Target, a DUF4287 domain-containing protein: MGLSPKEMETAIINNLPAKTGKSINEWFNVLLKENLASNKEMKACLKEKHQVGHFQAQTIVKMYLEQ

Starting nanobody (VHH): QVQLQESGGGLVQAGGSLRLSCVASGRGAGRLNMVWFRQAPGKERKFVAAILGTNPLYAESVKGRFTISRDNAKNTVHLQMNSLKPEDTAVYYCHSFRGSPENYYWGKGTQVTVSS

Modelled complex:
């Protein structure tokens, strides 16, 4: 599998419903509702409270902050 | 340094409408993610609606009644609030961020009161 970092990111985003049960926009709503102040807190919330995988959580927070 | 100014709050009867505005000014005011929160007395501040880039998002409690929109020429975000209910009574805060957390900004709030 010779995916570029951007292609891997796109694949993670597209696969979020299957892997996590929510689309990226639905995860954005979760982060908006939580109103957390830091990257670390957002990742911890997704991973610990919502049991999102490490790479999925990293990608969700990155996209949320970089919109 | 970005400064946010809300306007458009007031007293309205249930079923009525209000239009809130949040104007962003200062260095870095363009292309901000803009979020409306509200806080009722004695309650936590809660998410209402956001525009992330061009992507509008809504809390379930306001979906279909509120519409968020952006006027990039004026660095202004509007919240059109229709079919207002007494439960919508709160101070509404404009919140903005871009990239890292140190670019988080808050307005001072505008009061919305919906009488029955």
């Amino acid at each position: 599998m010779g995916l570029s970092p951007k292609e891997m990111e796109t694949a993670i985003i597209n696969n979020l419903p299957a892997k996590t049960g929510k689309s990226i926009n639905e995860w954005f709503n979760v982060l908006l509702k939580e109103n957390l102040a830091s990257n670390k807190e957002m990742k911890a919330c997704l991973k610990e409270k919502h049991q999102v995988g490490h790479f999925q959580a990293q990608t969700i927070v990155k996209m949320y902050l970089e919109q | 340094q970005v400064q946010l100014q809300e306007s458009g709050g007031g007293l309205v009867q249930a079923g009525g409408s209000l239009r809130l505005s949040c104007v962003a000014s200062g260095r870095g005011a363009g292309r901000l993610n803009m979020v409306w929160f509200r806080q009722a007395p004695g309650k936590e501040r809660k998410f209402v609606a956001a525009i992330l880039g061009t992507n509008p998002l809504y809390a379930e409690s306001v979906k279909g009644r509120f519409t968020i929109s952006r006027d990039n020429a004026k660095n202004t975000v509007h919240l059109q609030m229709n079919s207002l209910k007494p439960e919508d009574t709160a101070v509404y805060y404009c919140h903005s961020f871009r990239g890292s957390p140190e670019n988080y900004y808050w307005g001072k709030g505008t009061q919305v009161t919906v009488s029955s």

The site spans the target's helical residues Asn25, Phe28, Asn29, Leu32, Lys33, Asn39, Met42, Tyr64 and Leu65, with loop residues Asn35 to Ser38 and Gln67. Numbering runs sequentially along each chain, without an antibody scheme. All structures and binding outcomes here are computed, and none comes from an experiment. Each design mutates the incumbent, the best nanobody so far.

The first design combines L52Y and N55F in CDR2 with F97Y in CDR3. Leu52 rests against the target's Phe28, Tyr64 and Gln67, Asn55 hydrogen-bonds to its Asn25, and Phe97 meets its Tyr64 and Leu65. Binding is predicted to diminish sharply, and no reliable pose emerges. Crowding or loss of the Asn55 hydrogen bond could be responsible.

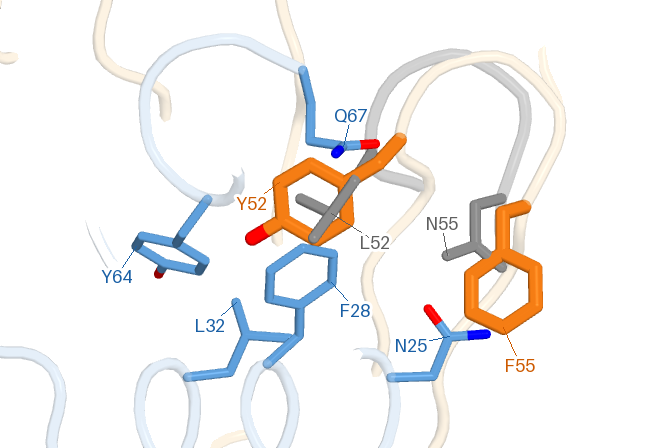
L52Y and N55F overlaid on the earlier pose, with old side chains gray, new ones orange, and target residues including Asn25, Phe28 and Tyr64 blue. Here and below, any dashes link polar atoms that lie close in one sampled model; the text follows the consensus of the predictions, so the two can differ.

Next come V35I, F97L and R98Y. Val35 in CDR1 touches the target's Leu32, Phe97 lies against its Tyr64 and Leu65, and Arg98 grazes that leucine. These mutations are expected to reduce affinity greatly. The pose is uncertain, though leucine may cover less surface than the ring it replaces.

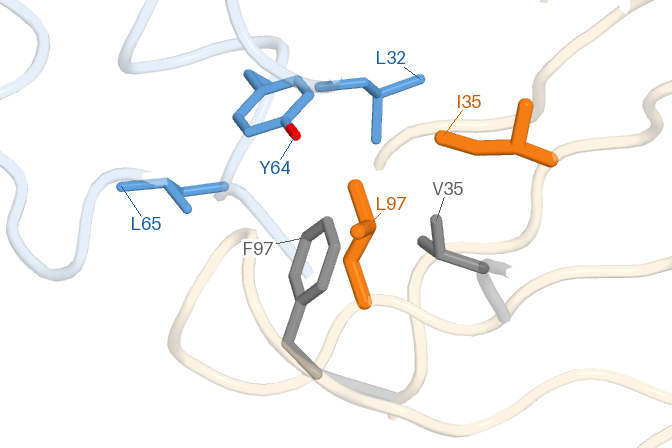
F97L and V35I near the target's Leu32, Tyr64 and Leu65.

Y58L and G99H alter a tyrosine that brushes the target's Asn29 and a glycine whose backbone hydrogen-bonds to that of the target's Leu65. A steep fall in binding is predicted. With no dependable structure, crowding by histidine is only a guess.

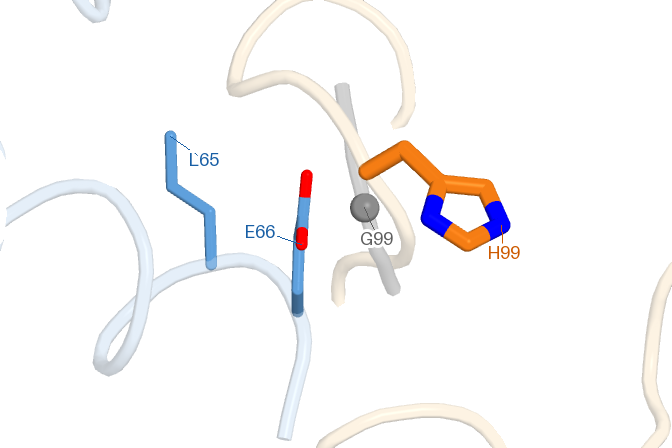
G99H near the target's Leu65 and Glu66.

F97W enlarges the ring against the target's Tyr64 and Leu65, while R98N shortens a neighbor that only skims Leu65. Expected affinity is much reduced. The complex is poorly defined, so neither mutation can be singled out.

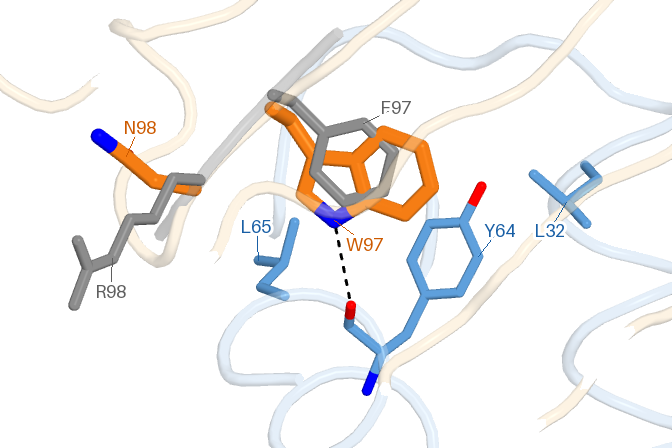
F97W and R98N near the target's Leu32, Tyr64 and Leu65.

F97W now accompanies G53A and G99A. Gly53 lightly touches the target's Gln67, while Phe97 and Gly99 both engage its Leu65. The combination is predicted to diminish binding. The pose is again unresolved; replacing glycines may restrict the loops' conformations.

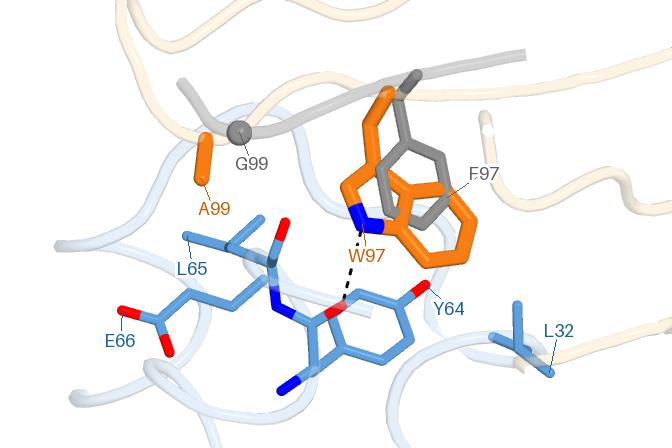
F97W and G99A near the target's Tyr64, Leu65 and Glu66.

L52W and L57M change the CDR2 leucines flanking the target's Phe28, with Leu57 also reaching its Asn25 and Leu32. Affinity is expected to drop heavily. No trustworthy pose results, and tryptophan may be too bulky for position 52.

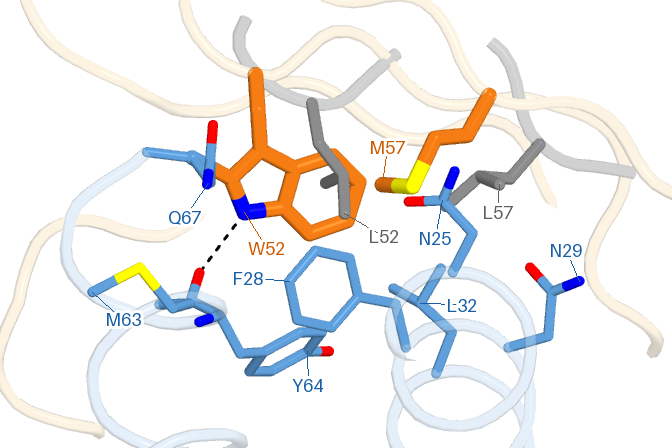
L52W and L57M near the target's Asn25, Phe28, Leu32 and Tyr64.

N33G and R98Y replace peripheral residues: Asn33 in CDR1 grazes the target's Tyr64, Leu65 and Gln67, and Arg98 its Leu65. Predicted binding diminishes greatly, and the placement is uncertain. Such faint contacts do not explain the loss.

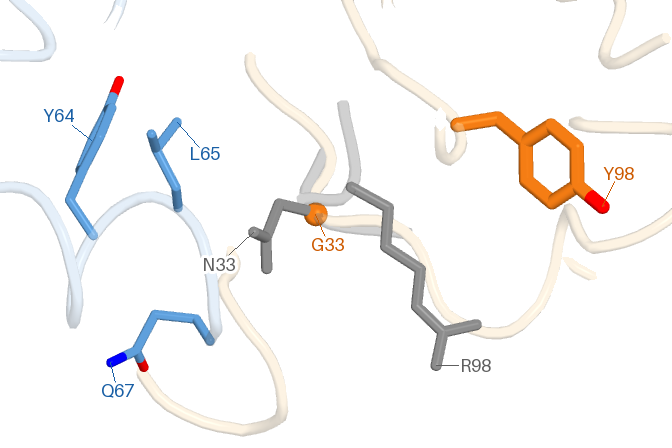
N33G and R98Y overlaid on the earlier pose, near the target's Tyr64, Leu65 and Gln67.

The following design carries R31I, L52G and G99Y. Arg31 has no lasting target contact, Leu52 meets the target's Phe28, Tyr64 and Gln67, and Gly99 bonds to its Leu65 backbone. A large reduction in affinity is expected. No pose is credible, but removing the leucine side chain plausibly leaves a hydrophobic gap.

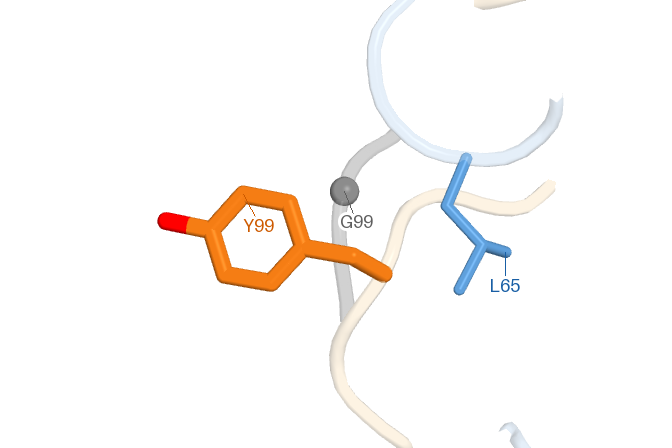
G99Y overlaid on the earlier pose, near the target's Leu65.

N33Q, R98I and G99T surround the target's Leu65, which Asn33 and Arg98 brush and Gly99 hydrogen-bonds. They are predicted to diminish binding severely. The pose is unsettled; adjacent beta-branched residues might distort CDR3.

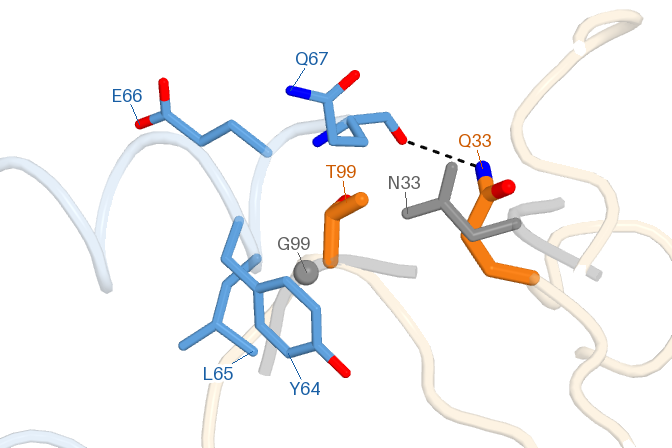
N33Q and G99T near the target's Tyr64, Leu65 and Gln67.

Y58H and P101Y replace the tyrosine skimming the target's Asn29 and the CDR3 proline against its Ser38. Expected affinity is essentially unchanged, and the starting nanobody remains the incumbent. His58 keeps the light touch, while Tyr101 finds no stable partner, suggesting that the proline contributes little.

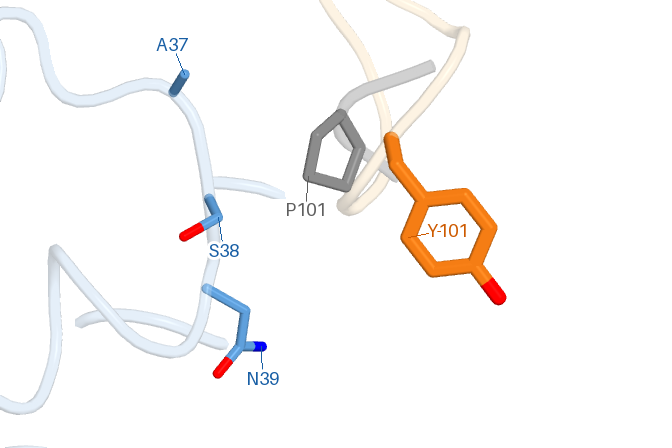
P101Y near the target's Ala37, Ser38 and Asn39.

L57F is paired with Y104Q. Leu57 lies across the target's Asn25, Phe28 and Leu32, and Tyr104 against its Ala37. The pair is predicted to boost binding and becomes the incumbent. Phe57 keeps the leucine's partners, Gln104 hydrogen-bonds to the Ala37 backbone, and the binder's Leu52 now reaches the target's Leu32. A broader nonpolar face, the new bond, or both may help.

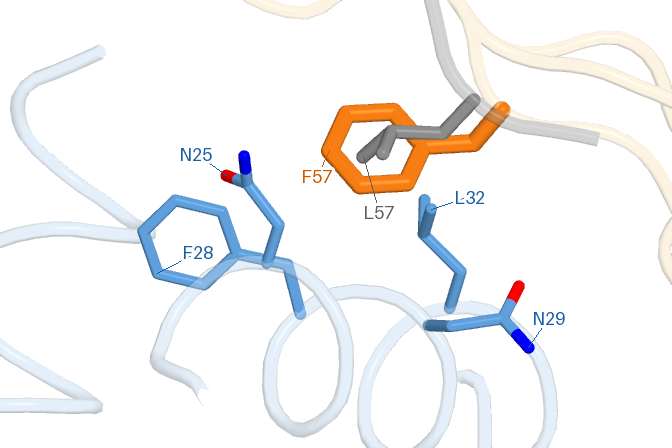
L57F near the target's Asn25, Phe28, Asn29 and Leu32.

F57L restores leucine against the target's Asn25, Phe28 and Leu32, while G99D adds a charge at the glycine bonded to its Leu65. This is expected to reduce affinity. Leu57 has the same partners and Asp99 retains the backbone bond, but the binder's Leu52 loses the target's Leu32. Looser packing or the cost of desolvating aspartate could account for it.

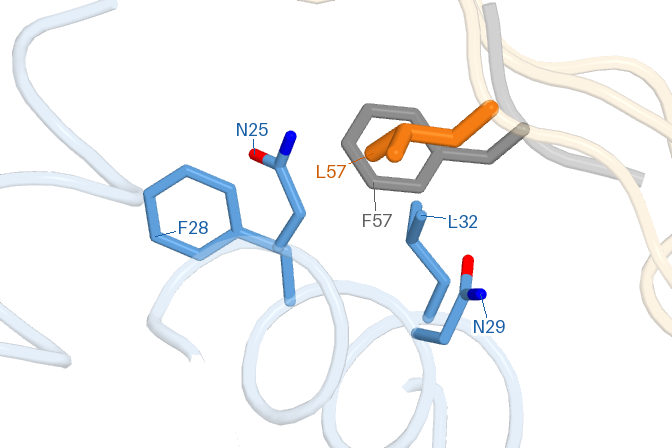
F57L near the target's Asn25, Phe28, Asn29 and Leu32.

G53I adds bulk where glycine grazes the target's Gln67, and F97Y adds a hydroxyl to the ring against its Tyr64 and Leu65. Binding is predicted to diminish drastically, with no reliable pose. Both F97Y designs share this fate, hinting at an unsatisfied hydroxyl, though neither isolates it.

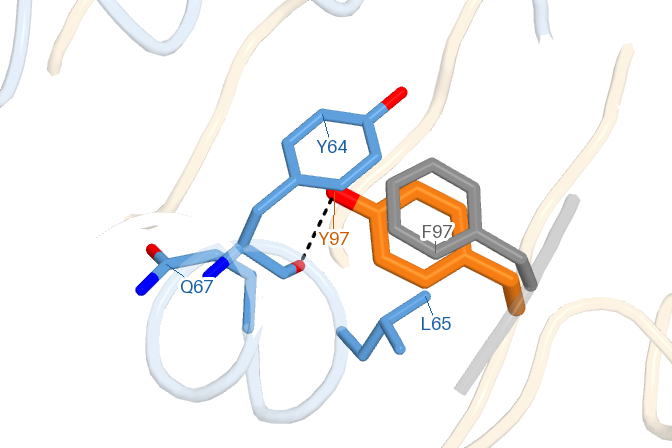
F97Y near the target's Tyr64, Leu65 and Gln67.

F97W is next combined with P101L. Phe97 meets the target's Tyr64 and Leu65, while Pro101 now only skims its Ala37, Ser38 and Asn39. The design is expected to enhance affinity and takes over as incumbent. Trp97 keeps the ring contacts and hydrogen-bonds to the target's Leu65 backbone. Leu101 nestles among the target's Ala37, Ser38, Met42 and Leu65, and its backbone bonds to Asn39. The Gly99 bond and the binder's Leu52 contact with the target's Leu32 disappear. Fuller hydrophobic coverage probably compensates, but the earlier F97W losses suggest that tryptophan depends on its accompanying residues.

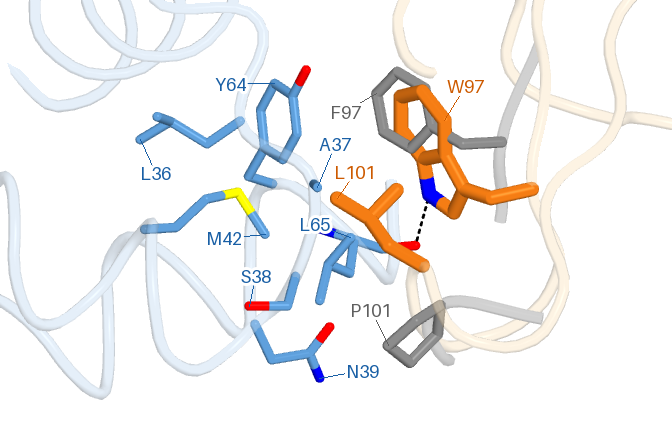
P101L and F97W near the target's Ala37, Ser38, Met42, Tyr64 and Leu65.

N33F and F57Y alter Asn33, now resting on the target's Gln67, and Phe57, over its Asn25, Phe28 and Leu32. The prediction is diminished binding. Phe33 stays on Gln67, and Tyr57 adds a hydrogen bond to the target's Asn25 and contact with its Asn29. The binder's Gly53 backbone bonds to Gln67, while Leu101 loses its bond to the target's Asn39. These contacts do not clearly explain the decline.

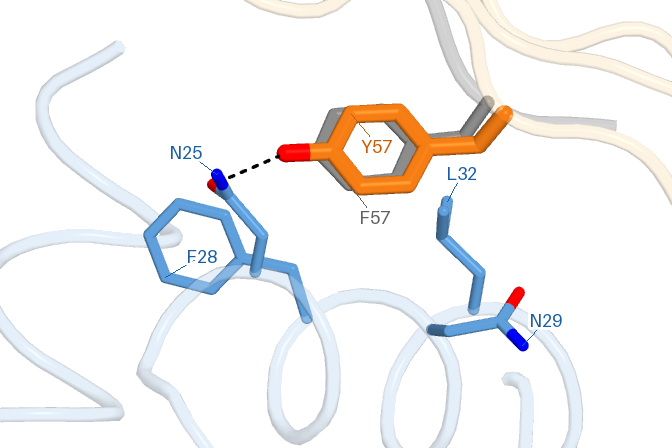
F57Y near the target's Asn25, Phe28, Asn29 and Leu32.

L52P and F57L change the residues on either side of the target's Phe28. Affinity is expected to fall steeply. The pose is indeterminate; proline may distort CDR2 while both mutations shrink its nonpolar surface.

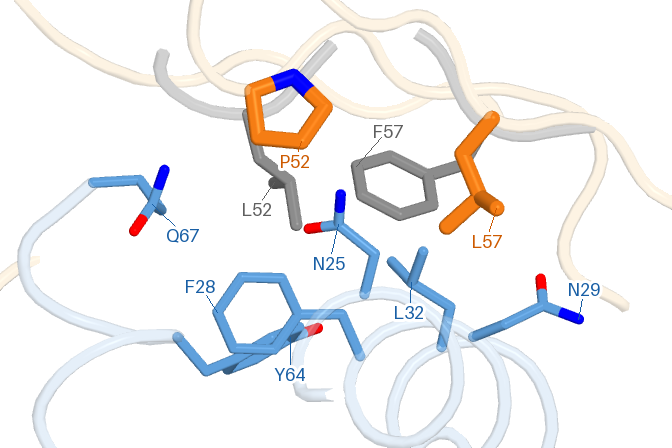
F57L and L52P overlaid on the earlier pose, near the target's Phe28, Leu32 and Tyr64.

N33P, P56E and R98K come together. Asn33 touches the target's Gln67, whereas Pro56 and Arg98 have no persistent partner. The mutations are predicted to boost binding, giving a new incumbent. Pro33 remains against Gln67, and Glu56 and Lys98 make no steady contact. Phe57 gains the target's Asn29, while Leu101 loses its bond to the target's Asn39. The contacts explain little, though proline might stiffen CDR1 favorably.

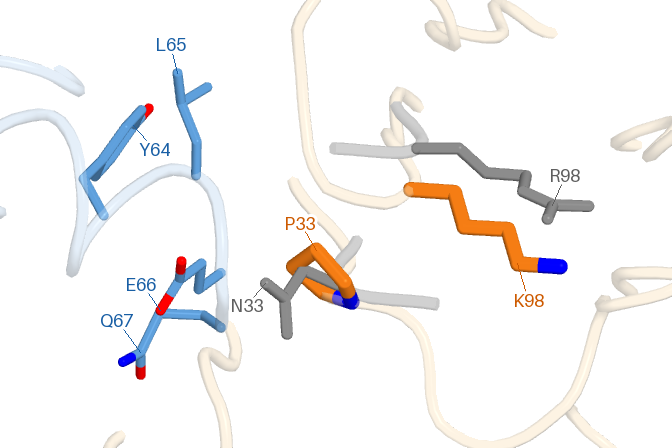
N33P and R98K near the target's Tyr64, Leu65 and Gln67.

P33G, F57W and G99Q change the proline on the target's Gln67, the ring over its Asn25, Phe28, Asn29 and Leu32, and the glycine now just brushing its Leu65. Reduced affinity is expected. Trp57 keeps those partners and bonds to the Asn25 backbone, and Gln99 stays marginal. Gly33 only grazes Gln67, and the binder's Leu52 loses the target's Phe28. The larger ring may displace its neighbor, or glycine may loosen CDR1.

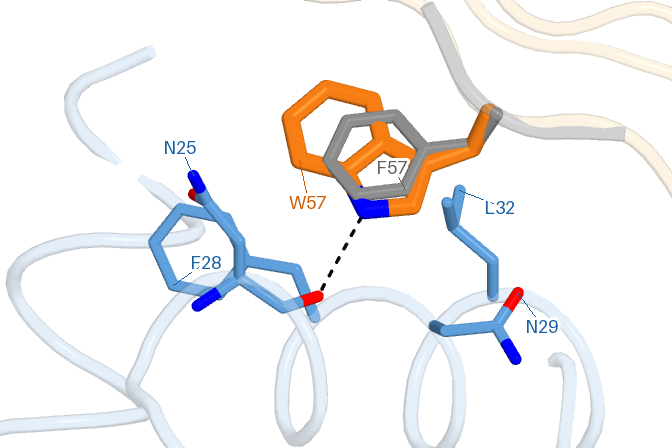
F57W near the target's Asn25, Phe28, Asn29 and Leu32.

The best design overall carries N33P, P56E, L57F, F97W, R98K, P101L and Y104Q. It has a confidently modelled interface and is predicted to bind far better than the start.

Final nanobody: QVQLQESGGGLVQAGGSLRLSCVASGRGAGRLPMVWFRQAPGKERKFVAAILGTNEFYAESVKGRFTISRDNAKNTVHLQMNSLKPEDTAVYYCHSWKGSLENQYWGKGTQVTVSS

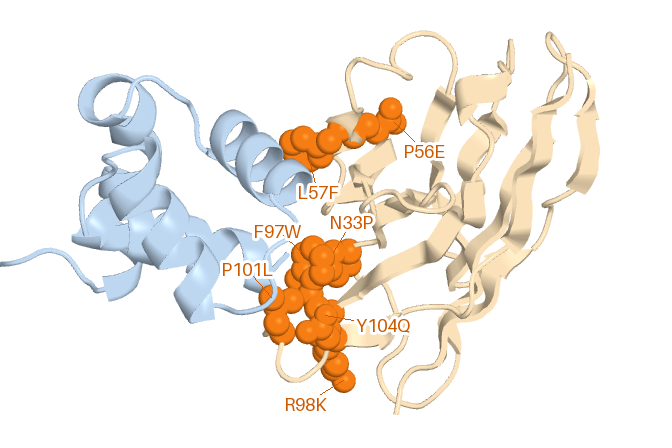
The final complex, with the target pale blue, the binder pale orange, and side chains that differ from the start as orange spheres.

The predictions favor close nonpolar coverage of the target's Phe28, Leu32, Tyr64 and Leu65. The binder's Val35, Phe47, Ala50 and Phe57 gather around the target's Leu32, Leu52 bridges its Phe28 and Tyr64, and framework Phe37 meets its Asn35. In CDR3, the favored pairing is Trp97, whose ring can both cover the target's Leu65 and bond to its backbone, with an aliphatic Leu101 reaching toward its Met42. A compact Pro33 sits against the target's Gln67.

The same predictions argue for keeping the binder's Leu52, Gly53 and Gly99, since every design replacing one loses ground. They disfavor tyrosine or leucine at 97, and prefer phenylalanine at 57 to tyrosine or tryptophan, despite the extra hydrogen bonds those rings make. Because mutations always come in groups, these preferences are best supported as combinations.